Fitting a nanobody to a greasy, charged helix

How do you grip a helix whose greasy side chains are interspersed with charges? Our site offers tryptophan, phenylalanine and leucine, which favor burial, right beside arginine, lysine and glutamate, which are costly to take out of water without a partner. A binder has to cover the first group while accommodating the second. The target is a HEPN domain-containing protein from Bacillota, possibly just one domain of it, and our binder is a nanobody.

Here is the target: MDIDPPKRWKLFKAELVFRMPQESRKKIKRLLRLGDEYMNSGEEELAEHCYHLSRRLAEEARAVHLLKKIEQRTR

And here is the starting nanobody: EVQLQASGGGFVQPGGSLRLSCAASGADFSDYIAGWFRQAPGKEREFVSAISSNSGSDHYYADSVKGRFTISRDNSKNTVYLQMNSLRAEDTATYYCAWKEFLSGGGLYAYWGQGTQVTVSS

Predicted structure:
């Protein structure tokens, strides 16, 4: 697939954060921050992907408070 | 059976150079993207560089290392390299390699190395 090179590396970064061997709450917060950075830079599709990954981790961890924060970003 | 072997770290003076290697074995990694991350004590792990599966025609660097670090790979050895030049104290960290299957929609597998220590101090 011919993804715009800057978007390709931003996607790669987000997916490695999701899969890194690290405590889930740290990864969720990192993905939320990364999503906010992408939203603020106009990369809405990448931001939504970060929020999606963070939601998956929060659901697995049953982190209800973090799920609420994610929902506030994704409507 | 997948194994990642990272090496090349060490102690170096500011302005010096090091070359990190990360060899992947136990599967076919030709379609994987390889990358480097680093983590200093008390800090979050941060992205350093990544290189595509097509033998270095497409690569990316964090702003803090552009012009000083060069990523490359040798697909015949399933190995990614990071040439680090003009090293500074703030480059001190544990460096981790990662290999990630790249597919539209996110691919299933990623592998992380154990890390190799880089210490830049006078």
């Amino acid at each position: 697939m011919d993804i715009d090179p800057p978007k390709r590396w931003k996607l790669f970064k987000a997916e490695l954060v999701f899969r890194m061997p690290q405590e889930s709450r740290k990864k969720i917060k990192r993905l939320l921050r990364l999503g906010d950075e992408y939203m603020n830079s106009g990369e809405e599709e990448l931001a939504e992907h970060c929020y999606h990954l963070s939601r998956r981790l929060a659901e697995e961890a049953r982190a209800v408070h973090l799920l609420k924060k994610i929902e506030q970003r994704t409507r | 059976e997948v194994q990642l072997q990272a090496s090349g770290g060490g102690f170096v003076q500011p302005g010096g150079s090091l070359r990190l290697s990360c060899a992947a074995s136990g599967a076919d990694f030709s379609d994987y993207i390889a990358g480097w991350f680093r983590q200093a004590p008390g800090k979050e792990r941060e992205f350093v560089s990544a290189i595509s599966s097509n033998s270095g025609s497409d690569h990316y660097y964090a702003d803090s290392v552009k012009g000083r670090f060069t990523i490359s790979r040798d697909n015949s050895k399933n190995t990614v390299y990071l040439q680090m030049n003009s090293l500074r104290a703030e480059d001190t960290a544990t460096y981790y390699c990662a290999w990630k299957e790249f597919l539209s929609g996110g691919g299933l597998y990623a592998y992380w190395g154990q890390g190799t220590q880089v210490t830049v101090s006078s």

Residues are numbered sequentially along each chain, so the nanobody follows no antibody numbering scheme. Every structure here is a computer model, and every effect on binding is a prediction from evaluating those models, not a measurement.

At the outset, the nanobody's CDR1, CDR2 and nearby framework gather around the target's W9 and F12, while CDR3 and more framework cover the target's L16 through P21. Each design makes one replacement in the template, meaning the best nanobody so far, and is compared with that template.

We begin in CDR3 with G107Y, and predicted affinity is much lower. The template's glycine makes a backbone hydrogen bond to the target's R19. With tyrosine there, the complex cannot be modelled reliably. Glycine can adopt backbone shapes that other residues find costly, so the loop may need its flexibility or its small size.

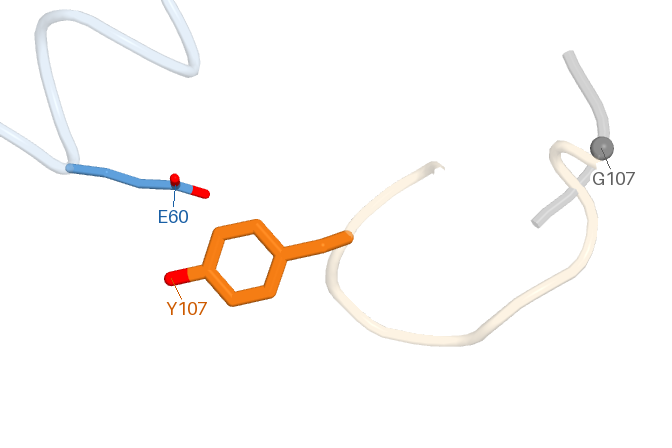
G107Y laid onto the template's pose near target E60, with the old side chain gray, the new one orange and target residues blue. Each close-up shows one of several predicted models, with close polar atoms joined by dashes; the text goes by what most predictions agree on, which may be fewer bonds.

G35I, in CDR1, is expected to reduce affinity sharply. This glycine has no consistent contact with the target, yet isoleucine leaves us without a dependable binding arrangement. No lost contact explains that, but a branched side chain may simply have nowhere to go.

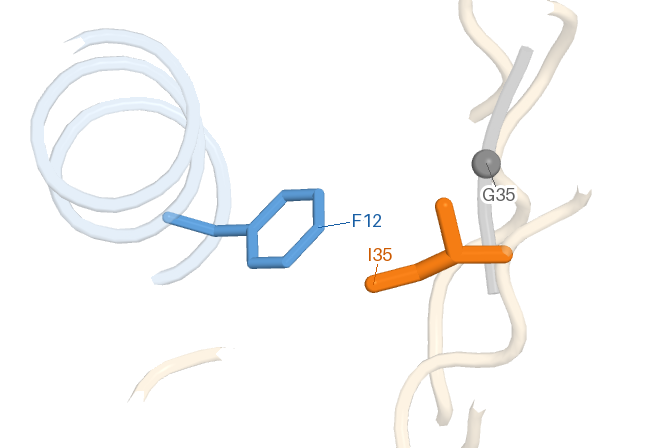
The G35I replacement, shown with target F12.

Two positions away, I33P gives a far lower predicted affinity. The isoleucine rests against the target's W9 and F12, and with proline the placement of the nanobody becomes uncertain. Proline is nonpolar too, but it restricts the backbone and removes an amide hydrogen, which could distort CDR1 where it meets those rings.

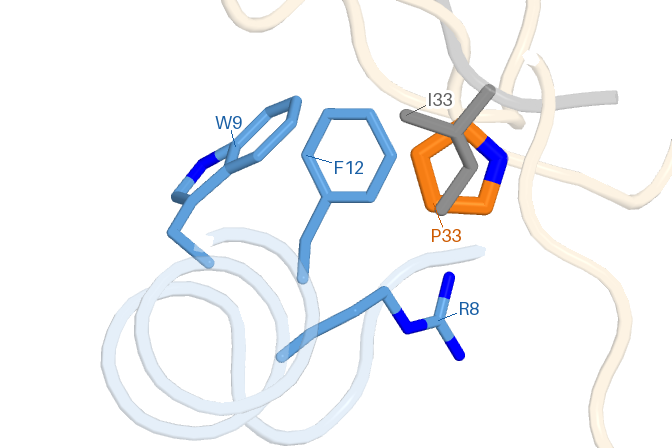
The I33P replacement beside target R8, W9 and F12.

In CDR2, S52L is expected to reduce affinity, clearly though less severely. The serine lies against the target's W9. Leucine might seem a natural neighbor for tryptophan, but no trustworthy complex emerges, perhaps because its branched, nonpolar bulk is hard to fit here.

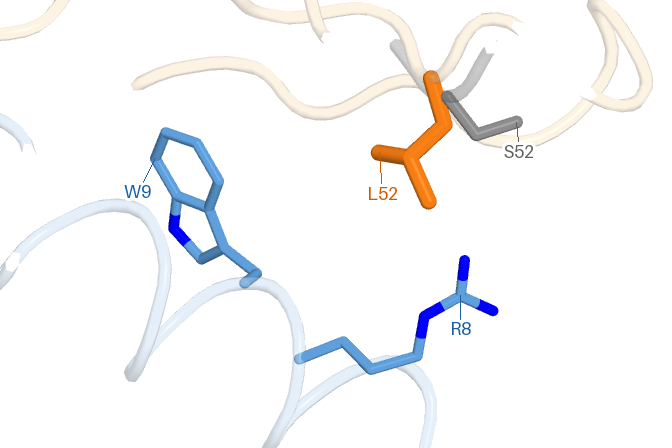
Position 52 in S52L, with target R8 and W9.

Staying in CDR2, we try D58P, and predicted affinity is lower by a wide margin. The aspartate forms a salt bridge with the target's R8 and also touches W9, whereas the proline design has no well-defined docking. Proline both removes the charge and constrains the backbone, and we cannot separate those effects.

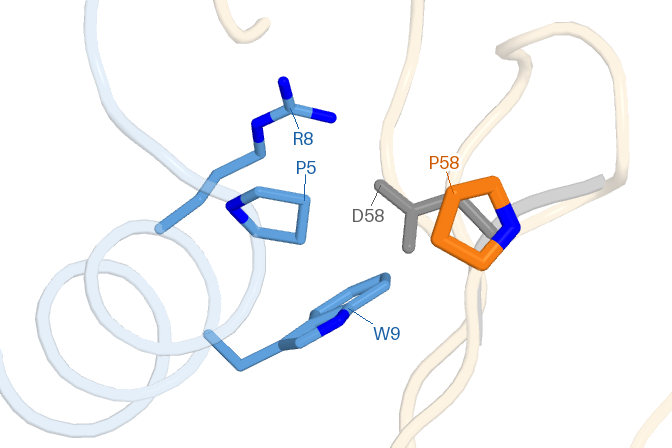
The D58P replacement, drawn with target P5, R8 and W9.

Back in CDR3, L108W is expected to reduce affinity greatly. The leucine only grazes the target's R19, and with tryptophan we cannot say where the nanobody sits. So faint a contact hardly accounts for the loss, although the large ring might disturb the loop.

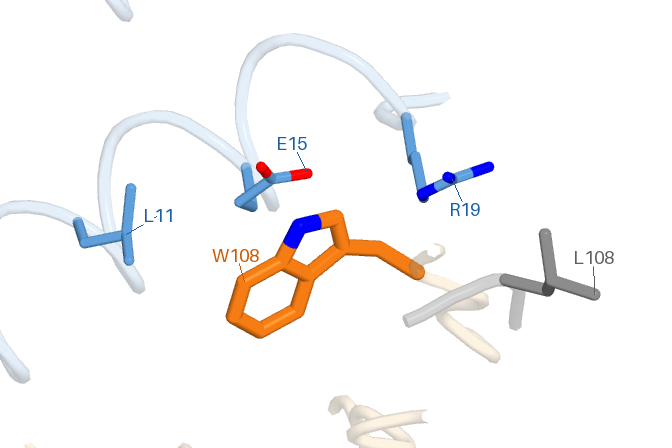
The L108W replacement among target L11, E15 and R19.

With A98Y, at the base of CDR3, predicted affinity is again much lower. The alanine's methyl group meets the target's L16, while the tyrosine design finds no convincing fit. If a methyl already reaches the target, a whole aromatic ring probably holds the surfaces apart.

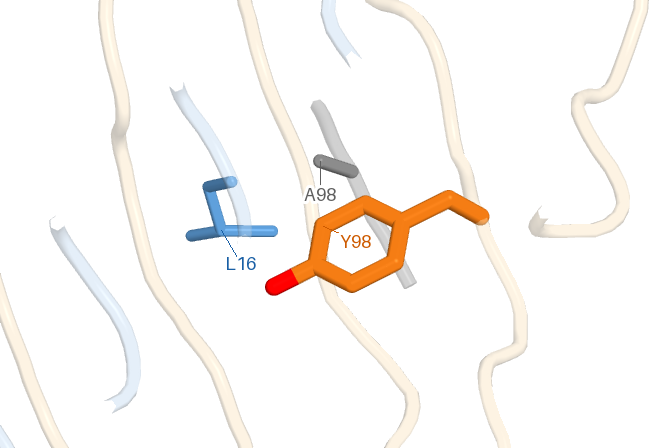
The A98Y replacement next to target L16.

Now I33A, in CDR1: predicted affinity is higher. Where isoleucine touched the target's W9 and F12, alanine keeps only F12, but the neighbors rearrange. The nanobody's F47 now reaches W9, and its L103 meets the target's R8 and W9 as its F102 lets go of R8. The nanobody's K100 also loses an unfavorable approach to the target's like-charged R19. Trimming the side chain seems to let the wider surface settle more comfortably. This design becomes the template.

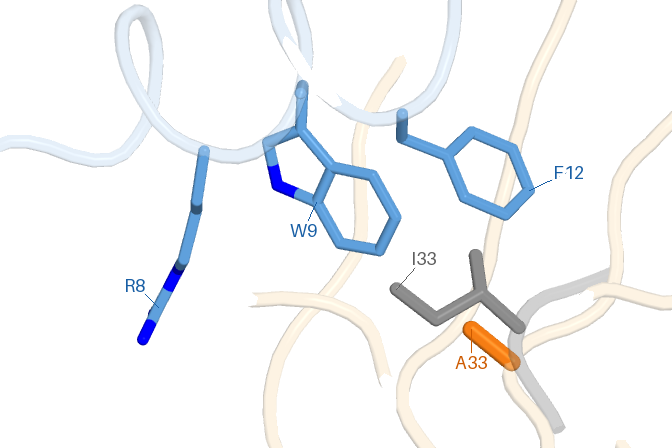
The I33A replacement beside target R8, W9 and F12.

On this template, S52N leaves predicted affinity essentially unchanged. The serine now only brushes the target's W9, and asparagine makes fuller contact. The extra contact brings no evident benefit, possibly because partly burying a polar amide has its own cost. We keep serine.

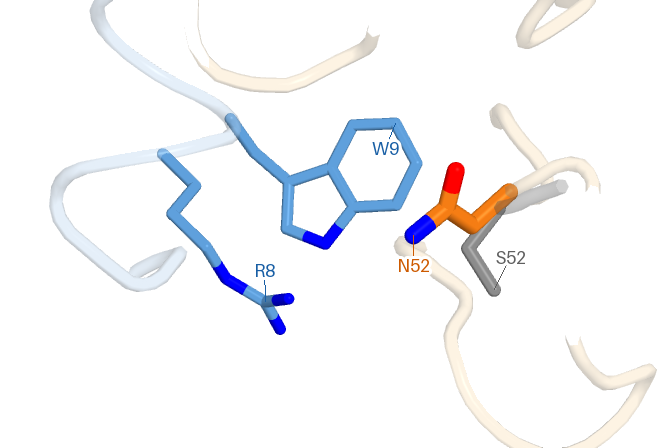
Position 52 in S52N, with target R8 and W9.

G107W, in CDR3, is expected to reduce affinity substantially. Here the glycine is only just in touch with the target's R19, and tryptophan instead skims the target's E15. The nanobody shifts, and its L103 loses hold of the target's R8, W9 and F12. Taken with the tyrosine result, this suggests that a large ring at 107 upsets the seating of CDR3.

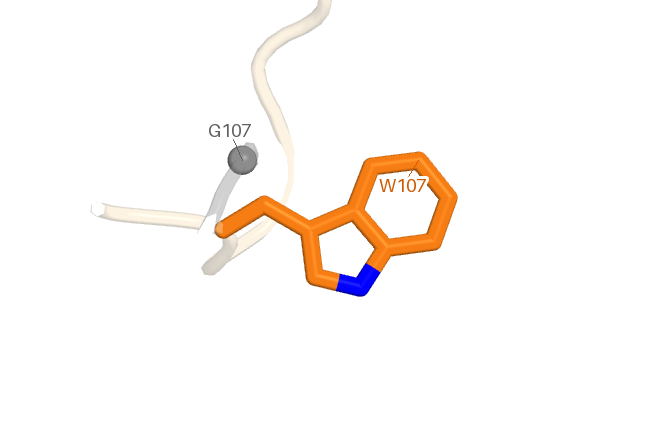
The G107W replacement, with no target residue near enough to be drawn.

Elsewhere in CDR3, F102M is expected to enhance affinity. The phenylalanine has no lasting contact in this template, whereas methionine lies against the target's R8 and F12. Its flexible chain can plausibly follow the arginine's hydrocarbon stem and the aromatic ring in a way that rigid phenylalanine cannot. The nanobody's L103 gives up those two residues and W9, but its A33 gains the target's W9, its F37 gains F12, and its L108 gains E15. The template now carries both I33A and F102M.

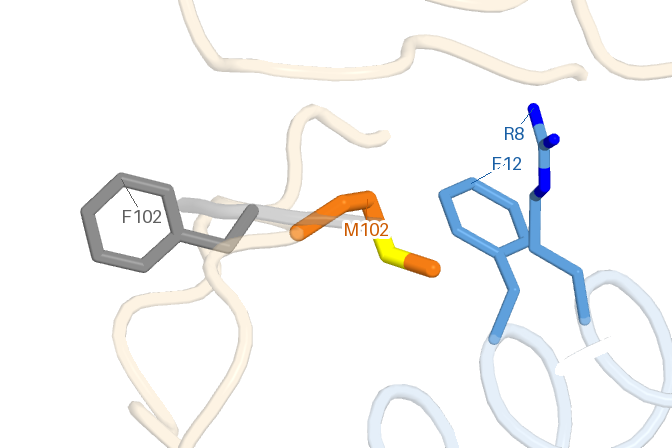
The F102M replacement, shown with target R8 and F12.

We return to CDR1 for A33S, and predicted affinity is far lower. Alanine touches the target's W9 and F12, while serine retains only F12, and the nanobody's F47 loses both rings. The replacement adds just an oxygen atom, but the resulting hydroxyl is probably unwelcome in this greasy cluster. Being small is evidently not enough at 33.

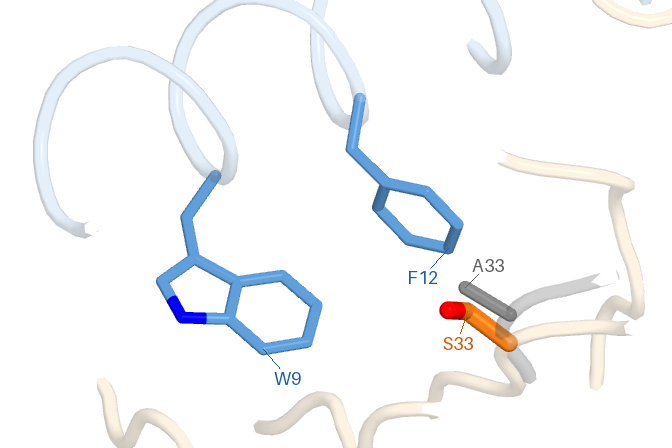
The A33S replacement beside target W9 and F12.

For I51V, in CDR2, predicted affinity is about the same. Isoleucine and valine both make only glancing contact with the target's W9, so shortening this side chain seems to matter little to the interface. The template keeps its isoleucine.

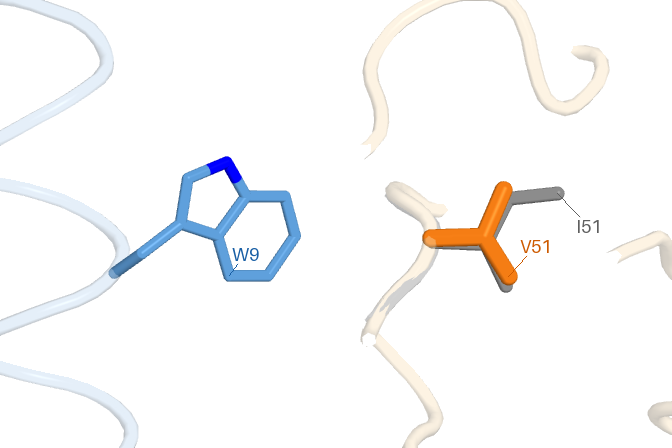
The I51V replacement near target W9.

Next door, S52G is expected to make no appreciable difference to affinity. Serine sits against the target's W9 in this template, and glycine scarcely reaches it. With asparagine also tolerated, the contact itself appears to contribute little, and leucine's trouble more likely comes from poor fit than from losing the hydroxyl. Serine stays.

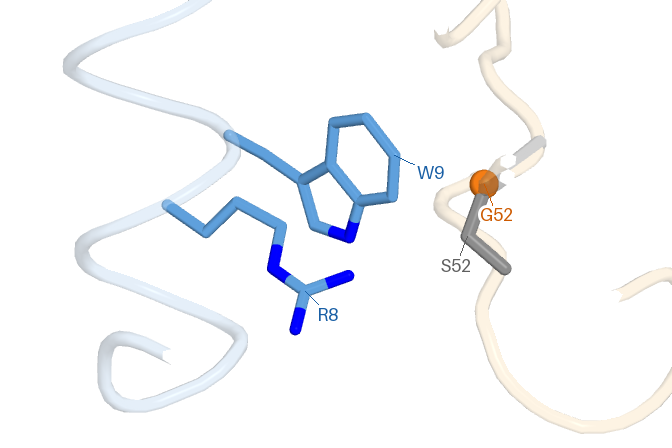
Position 52 in S52G, with target R8 and W9.

K100R, in CDR3, is expected to reduce affinity markedly. Lysine and arginine both lie along the target's F12, E15 and L16, and both form a salt bridge with E15, so the local contacts do not explain it. The losses are elsewhere: the nanobody's L108 leaves the target's E15 and F18, and its E44 no longer rests against the target's R30. Arginine's broader head may nudge its surroundings out of place.

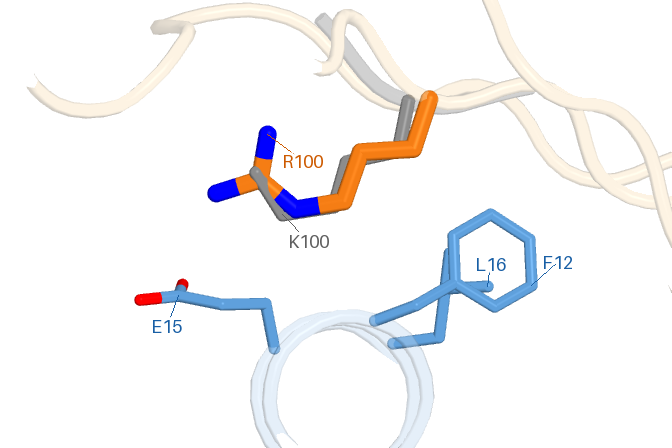
The K100R replacement among target F12, E15 and L16.

With G35R, in CDR1, predicted affinity is a great deal lower. The glycine here lightly touches the target's F12, and arginine leaves no credible model of the complex. Isoleucine has a similar effect despite its very different chemistry, which points to lack of room as the shared problem.

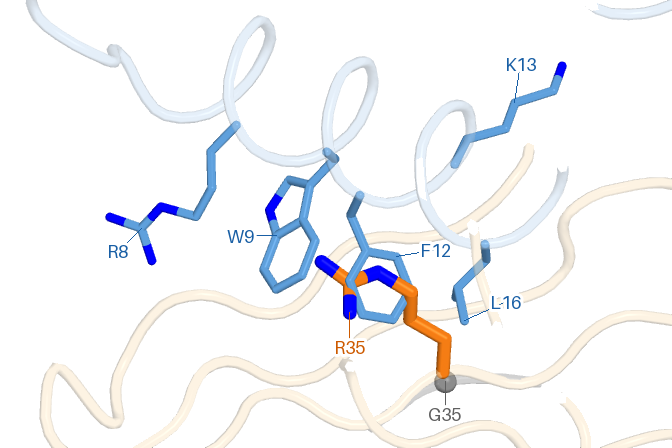
G35R laid onto the template's pose, with target R8, W9, F12, K13 and L16.

The best design overall is therefore the starting nanobody with I33A and F102M. Its predicted affinity is much higher than at the start, though the modelled interface carries only moderate confidence.

Its sequence is: EVQLQASGGGFVQPGGSLRLSCAASGADFSDYAAGWFRQAPGKEREFVSAISSNSGSDHYYADSVKGRFTISRDNSKNTVYLQMNSLRAEDTATYYCAWKEMLSGGGLYAYWGQGTQVTVSS

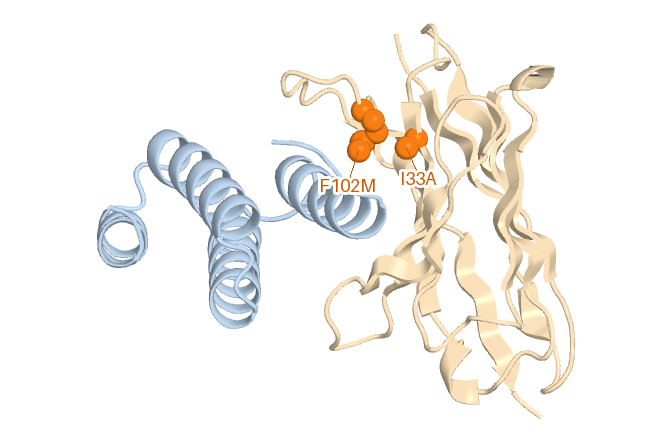
The whole final complex, with the target pale blue, the nanobody pale orange and the side chains that differ from the start as orange spheres.

So what does this target want? The predictions favor a close nonpolar fit around its W9, F12 and L16. The nanobody supplies that with small A33, A50 and A98, alongside aromatic framework residues F37, F47, Y60 and W112, the last also covering the target's M20 and P21. Alanine does best among the residues tried at 33, and flexible methionine is favored over phenylalanine at 102, against the target's R8 and F12.

Around that core, the model pairs the nanobody's D58 with the target's R8, its K100 with E15, and its E44 with R33. The nanobody's L108 lies against the target's E15 and F18 and makes a backbone hydrogen bond to R19. Of these, E44 is untested, as are A50 and the framework aromatics, so their roles rest on the modelled structure alone.

The predictions argue against large side chains at nanobody positions 35, 98 and 107, tryptophan at 108, proline at 33 or 58, serine at 33, and arginine in place of lysine at 100. Position 51 tolerates valine, and 52 accepts glycine or asparagine, though leucine is disfavored. Above all, they favor leaving room for the target's own large side chains and meeting them with compact or flexible nonpolar partners.